# Mutating a minibinder against a Thermoprotei DUF371 protein

The target is a DUF371 domain-containing protein from Thermoprotei.

Target sequence: MAYDRVCAKGNTKVVAKHRSTFEITQENFLSERGDCIIAVSANKSASSLSKDLKLILKQNSIVVILLKSGDEYDVVVGEGSPSLLLTDSKSIVFRKSQYIDERTVVIKANKAAKDLNRKLIDKLKQCENLEVFIIGILLDKEK

Starting binder sequence: MLFIQIIKKILKELQDYANENGKSNKEFKELIEELFKELQEPFDRLIKAKKGKKLSKKEEEEIEKEVEEKFEKILKQ

In silico complex, binder last:
Amino acid sequence: MAYDRVCAKGNTKVVAKHRSTFEITQENFLSERGDCIIAVSANKSASSLSKDLKLILKQNSIVVILLKSGDEYDVVVGEGSPSLLLTDSKSIVFRKSQYIDERTVVIKANKAAKDLNRKLIDKLKQCENLEVFIIGILLDKEK
Amino acid sequence: MLFIQIIKKILKELQDYANENGKSNKEFKELIEELFKELQEPFDRLIKAKKGKKLSKKEEEEIEKEVEEKFEKILKQ
């Protein structure tokens, strides 16, 4: 089991209505078309996650994501994959689908942006800080 | 810090259970989802108490005990 912590900030332009993903980015802005981005100014990207976590993410692992802003939280559960790239230097994307690009860190997630706790999203729209804890778990069968 | 530490402890215990009982990834993922559904109420109390006033160490230990009891019930199903 390995984990990492990503710190980011909300933004007044957060919409969080995307049906299949949510995203955090190291950039300090989002376009109005970015309905998957929930936080900006992240201190890590897909490529800069901890080495131990990246090794687990690139296996048939189960991944638990804790999203926390003040007294609001949500938990997302998804999967790693040997096909993950983890090479993007700006963003981290969590997907309900099995689609993989350089930003993708989790597939088959049980929640996308539209499914997240709306009180958590409201805090992010008020520019409150977000903590994202990514916990990779590899069962012995998958080693 | 207590909140994330509780989550990590529970997930480690669930991982050990899944390994000992030969659970598949699908079964393990479903157990995690059920667990966090059952823990929503004690976790809501824990995280919201920090907003209004700090929990004593004893109050935090009582919530941890409740979480452990609910976890054990899930494993006995």

Every structure and binding outcome here is a computed prediction, and nothing has been measured.

## I7L + Q15L + N19K + K29E

This variant seems, in the prediction, to bind far less strongly than the starting design. On binder helix 2, K29 forms a salt bridge with target E79 and a hydrogen bond to the K108 backbone. Glutamate loses both and puts like charges together, a plausible cost. On helix 1, L15 and K19 give up hydrogen bonds to the target backbone at L138 and D140, while L7 shifts from target L66 to I135.

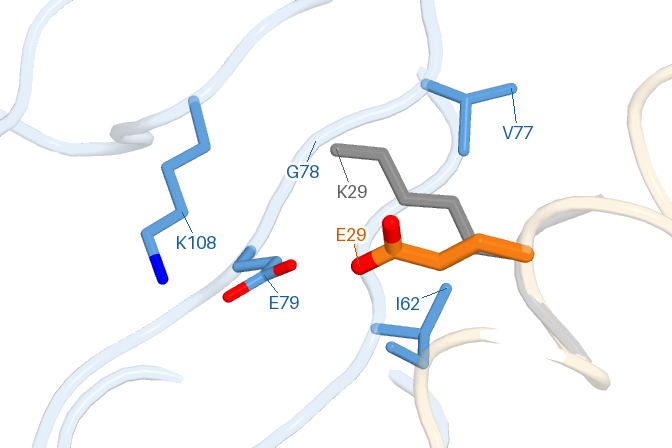
K29E near target V77, E79 and K108, with the old side chain gray, the new one orange and target residues blue. Throughout, dashed lines are the polar contacts of just the one model drawn; the text goes by what most predictions agree on, which may be fewer bonds.

## L11F + N25W + K29T + F36R

The model marks this variant as a large regression from the best design so far. It cannot be placed on the target with confidence, so there are no new contacts to read. Originally, binder L11 lies against target V64, I135 and I137, and F36 against V75. Added bulk at the first site or charge at the second could disrupt that greasy surface.

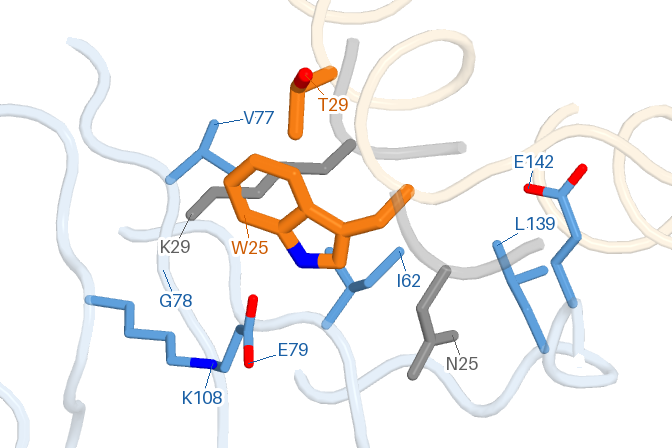
N25W and K29T with target I62, V77, E79 and E142.

## F3Q + K8A + N19Y + N25S

On this prediction, these mutations would make binding weaker. Glutamine gives up the packing of binder F3 on target L66 and Y73, and A8 no longer reaches target Y3. Binder Y19 keeps contact with L139 but loses the bond to the D140 backbone, and S25 only grazes the target. The cost probably reflects several thinned contacts.

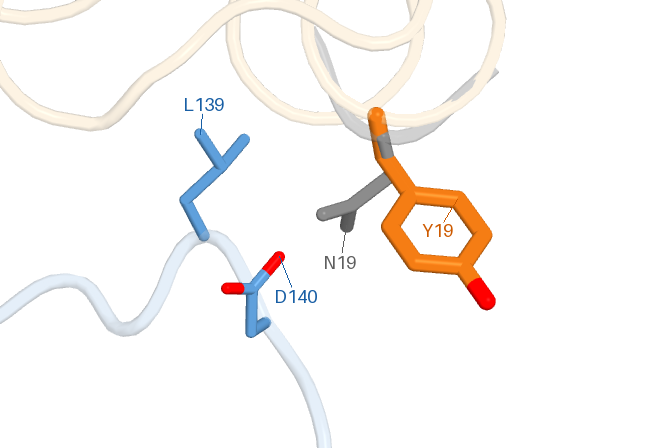
N19Y beside target L139 and D140.

## I4L + N19K + N25V + I47K

With these substitutions, the binder is expected to bind much less strongly. Binder I47 rests on target K68, D71 and Y73, whereas lysine keeps Y73 and pairs with E72, and nearby binder K51 leaves D71. Binder K19 and V25 lose hydrogen bonds to the target backbone, while L4 stays on target F133. Gaining a salt bridge apparently does not make up for the rest.

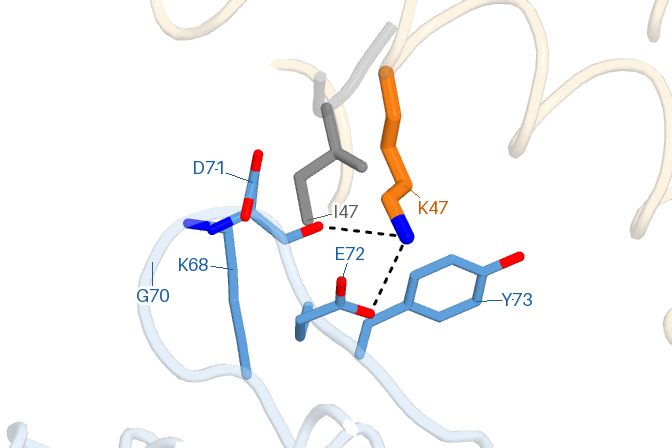
I47K among target K68, D71, E72 and Y73.

## F3W + L11E + K12I + F36L

Predicted affinity decreases relative to the best design so far. Glutamate puts a charge where binder L11 covers the target's hydrophobic strands, and contact with V64 and I135 disappears. Stripping water from an unpaired carboxylate is expensive, so L11E is my main suspect. Binder W3 trades target Y73 for F133 and I135, L36 moves from V75 to V64, and I12 makes no lasting contact.

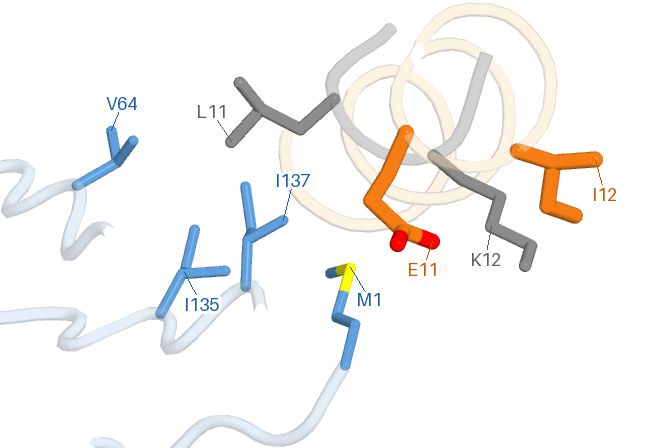
L11E and K12I with target M1, V64, I135 and I137.

## S24M + F28W + E33I + I47H

This variant's modelled affinity is far lower than that of the best design so far. Binder F28 spans target I62, I137 and L139, but tryptophan retains only L139, perhaps because the larger ring fits poorly. Binder I33 loses the hydrogen bond to target N110, and M24 merely brushes E142. New bonds from binder H47 to the target backbone at D71 and E72 do not rescue the combination.

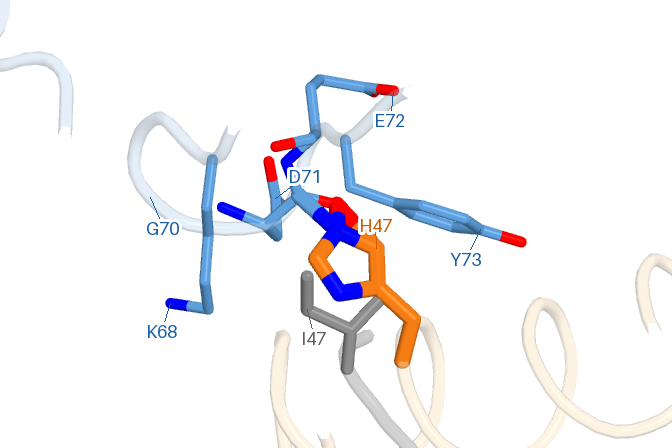
I47H beside target D71, E72 and Y73.

## I4V + L11K + E33Q + F36N

The model suggests that this variant binds far less strongly than the best design so far. The binder adopts a different pose, in which none of the mutated residues holds on to the target. Binder L11 and F36 have both become polar, which probably removes much of the reason to lie on target V64, V75 and I135.

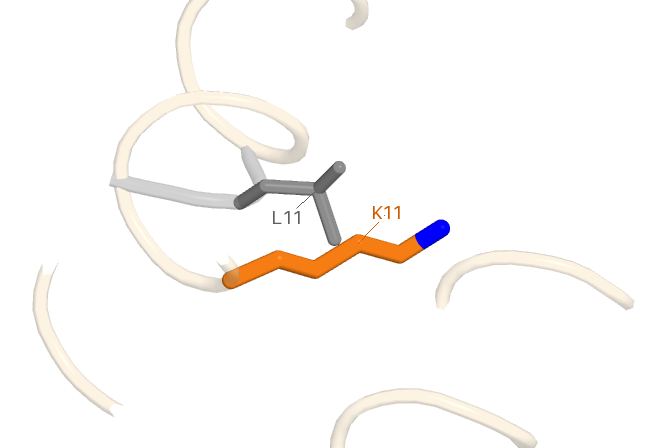
L11K, with the old binder laid onto the new pose and no target residue close enough to draw.

## K8L + N19K + N25K + K29R

This variant registers no real change in predicted binding and is not kept. Binder R29 preserves the salt bridge to target E79 and adds a bond to the V77 backbone, K25 also pairs with E79, and L8 extends from target Y3 to I135. These gains may offset the hydrogen bonds lost at binder positions 19, 22, 25 and 33. N19K, at least in this company, is tolerated.

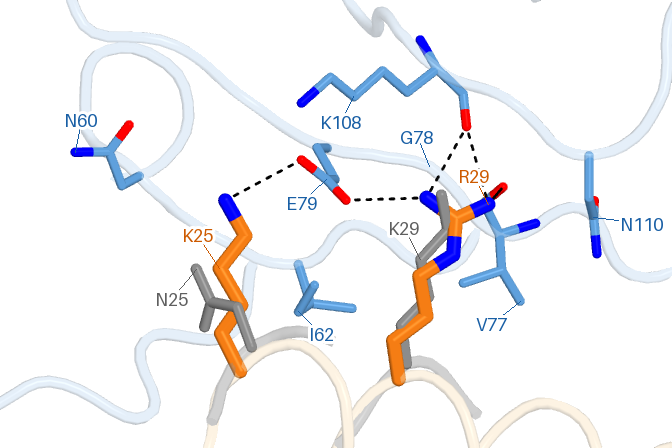
K29R and N25K around target I62, V77, E79 and K108.

## N19H + K23R + S24I + F36Y

By the prediction, these mutations would weaken binding greatly. The pose changes, and binder R23, from the loop between the helices, now engages target N60, I62, L139 and E79. Binder H19 and Y36 lose their predecessors' contacts, and I24 finds none. The arginine's salt bridge belongs to a different arrangement, and the contacts do not reveal which mutation causes the move.

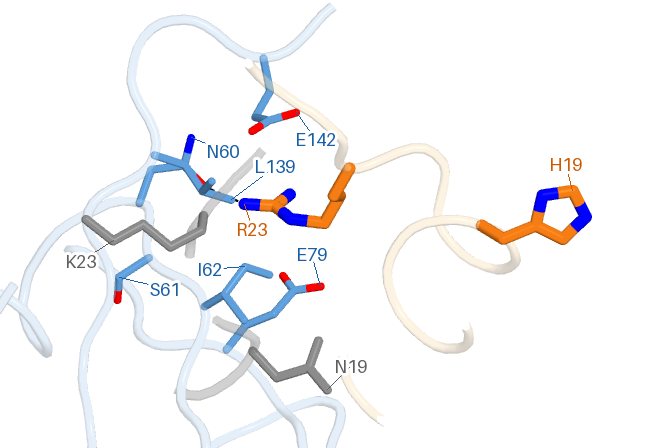
K23R and N19H near target N60, I62, E79 and L139, with the old binder laid onto the new pose.

## N25L + I32V + D44E + I47A

Carrying these changes, the binder has essentially unchanged predicted strength, so the starting design stays. Binder L25 exchanges a hydrogen bond to the target N60 backbone for packing along N60, S61 and I62, and E44 settles against Y73. The smaller V32 loses target V64, and A47 keeps only Y73. Gains and losses may simply cancel.

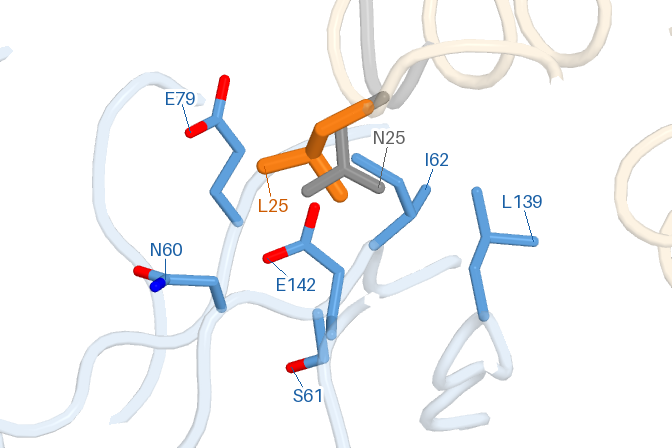
N25L beside target N60, S61 and I62.

## K8L + K23E + F28L + F36V

Computed affinity matches that of the best design so far, and the mutations are left behind. Binder L28 still covers target I62 and L139, though not I137, and V36 still meets V75. Binder L8 again adds I135, while the backbone of E23 bonds to target K141. Neither position 28 nor 36 seems to require an aromatic ring, since smaller hydrophobic side chains serve here.

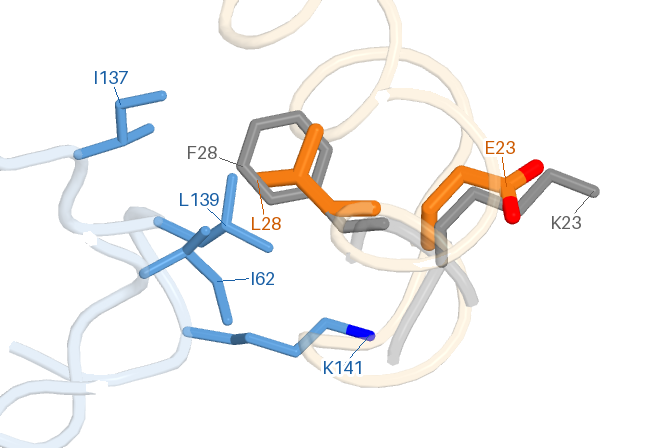
F28L and K23E with target I62, I137, L139 and K141.

## F3Y + L11F + A18D + N25T

Compared with the best design so far, this variant's predicted affinity is much lower. The pose shifts, taking binder F11 and D18 off the target, while Y3 meets target K68 and T25 barely reaches I62 and L139. A ring may be too bulky at binder position 11, and aspartate is a poor partner for target L139, which A18 originally touches.

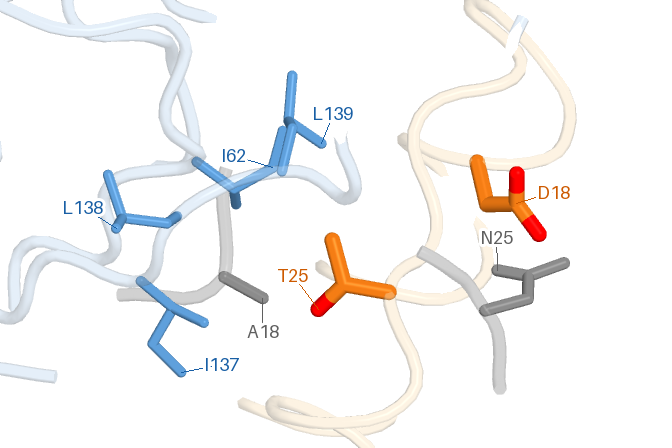
N25T and A18D near target I62, I137 and L139, with the old binder laid onto the new pose.

## N19K + K23L + Q40E + I47A

This variant appears in the model to bind less strongly than the best design so far. Binder K19 again loses target D140, and the bond from the binder G22 backbone to K141 goes too. Binder A47 keeps D71 and Y73 but not K68, while L23 and E40 remain marginal. Both N19K and I47A have appeared in neutral variants, so perhaps their losses simply go uncompensated here.

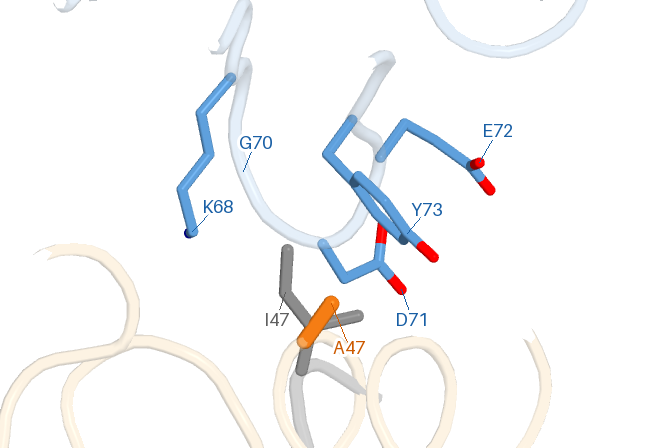
I47A with target K68, D71 and Y73.

## I7M + N25L + I47A + K50D

The prediction shows an improvement, and this variant becomes the best design so far. Flexible binder M7 reaches both target L66 and I135, where isoleucine reaches only L66. Binder L25 again lies along target N60, S61 and I62, and A47 sits on D71 and Y73. Binder K50 has no steady partner, but aspartate meets the oppositely charged target K68. Since N25L and I47A were neutral in other company, I7M and K50D are attractive explanations, though neither is tested alone. All four are carried forward.

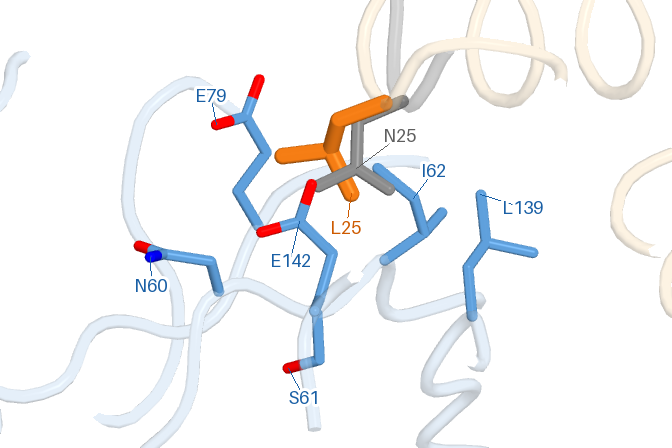
N25L against target N60, S61 and I62.

## M1S + I4L + F36L + K51A

On this prediction, these mutations would make binding stronger, and all four join the best design so far. Binder A51 keeps contact with target G70 and D71, giving up a salt bridge to D71 but also removing a positive charge near target K123. Binder D50 now forms a salt bridge with K68, so better charge balance may explain the gain. Elsewhere, binder S1 leaves target F133, L4 keeps F133 while trading I135 for Y3, and L36 touches just V75, having lost V64 and V77.

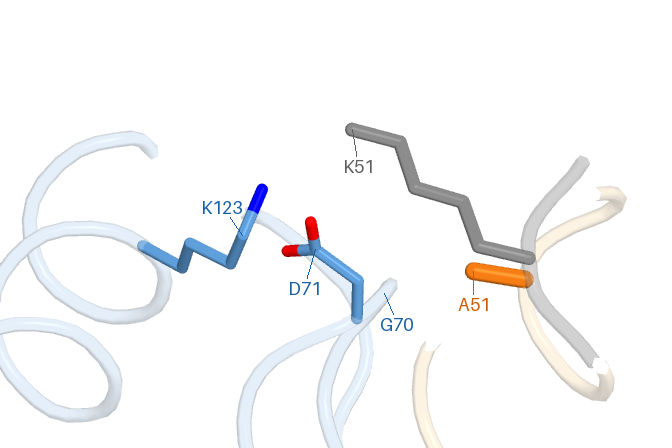
K51A near target G70, D71 and K123.

## L25F + E33S + Q40E + F43R

With these substitutions, the binder is predicted to bind far less strongly than the best design so far. Binder F25 adds contacts with target E79 and E142, but these acids make poor partners for a hydrophobic ring. Binder S33 loses the bond to N110 and most of its hold on V77. Binder R43 puts a charge against target Y73 and V75, E40 keeps its backbone bond to Y73, and binder F3 slips off K68 and Y73. Disturbed packing around Y73 may be part of the cost.

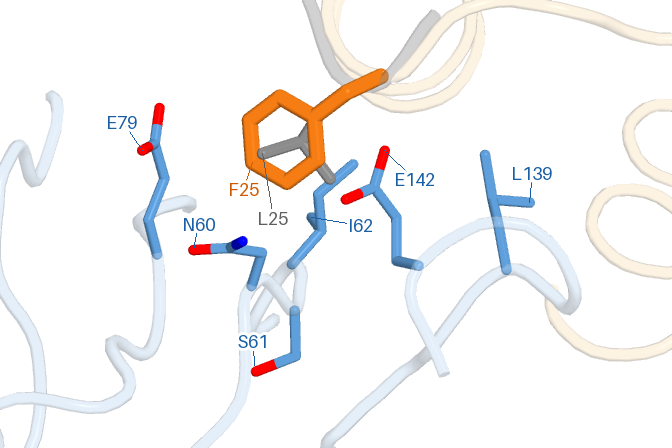
L25F with target N60, I62, E79 and E142.

## What the target wants

The best design overall carries M1S + I4L + M7 in place of I7 toward the start of the chain, and N25L + F36L + I47A + K50D + K51A on helix 2. Its interface is confidently modelled, and it is predicted to bind more strongly than the starting design.

Final binder sequence: SLFLQIMKKILKELQDYANENGKSLKEFKELIEELLKELQEPFDRLAKADAGKKLSKKEEEEIEKEVEEKFEKILKQ

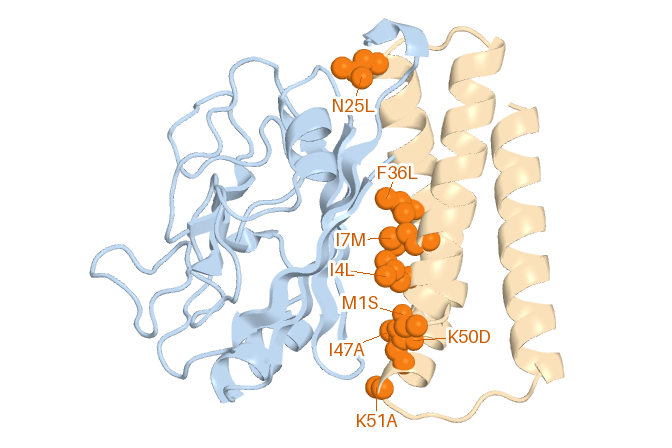
The whole final complex, with the target pale blue, the binder pale orange and side chains that differ from the start as orange spheres.

The predictions favor a hydrophobic binder face over the target's strands, though no mutation is tested alone. Binder L11 sits centrally on target V64, I135 and I137, and every variant replacing it fares worse. Around it, the favored binder residues are F3 and F43 at target Y73, L4 at F133, M7 at L66, and F28 and I32 across I62 and its neighbors. Binder position 36 accepts phenylalanine, leucine or valine against V75, and leucine suits position 25.

At the rim, the predictions favor lysine or arginine at binder position 29 for target E79, glutamate at 33 for N110, aspartate at 50 for K68, and alanine at 47 and 51. Binder Q15 and N19 supply hydrogen bonds to the target backbone at L138 and D140. The changes to avoid, on this evidence, are charged or polar groups at binder positions 11 and 36, larger rings at 11, 25 and 28, and an acid facing target E79.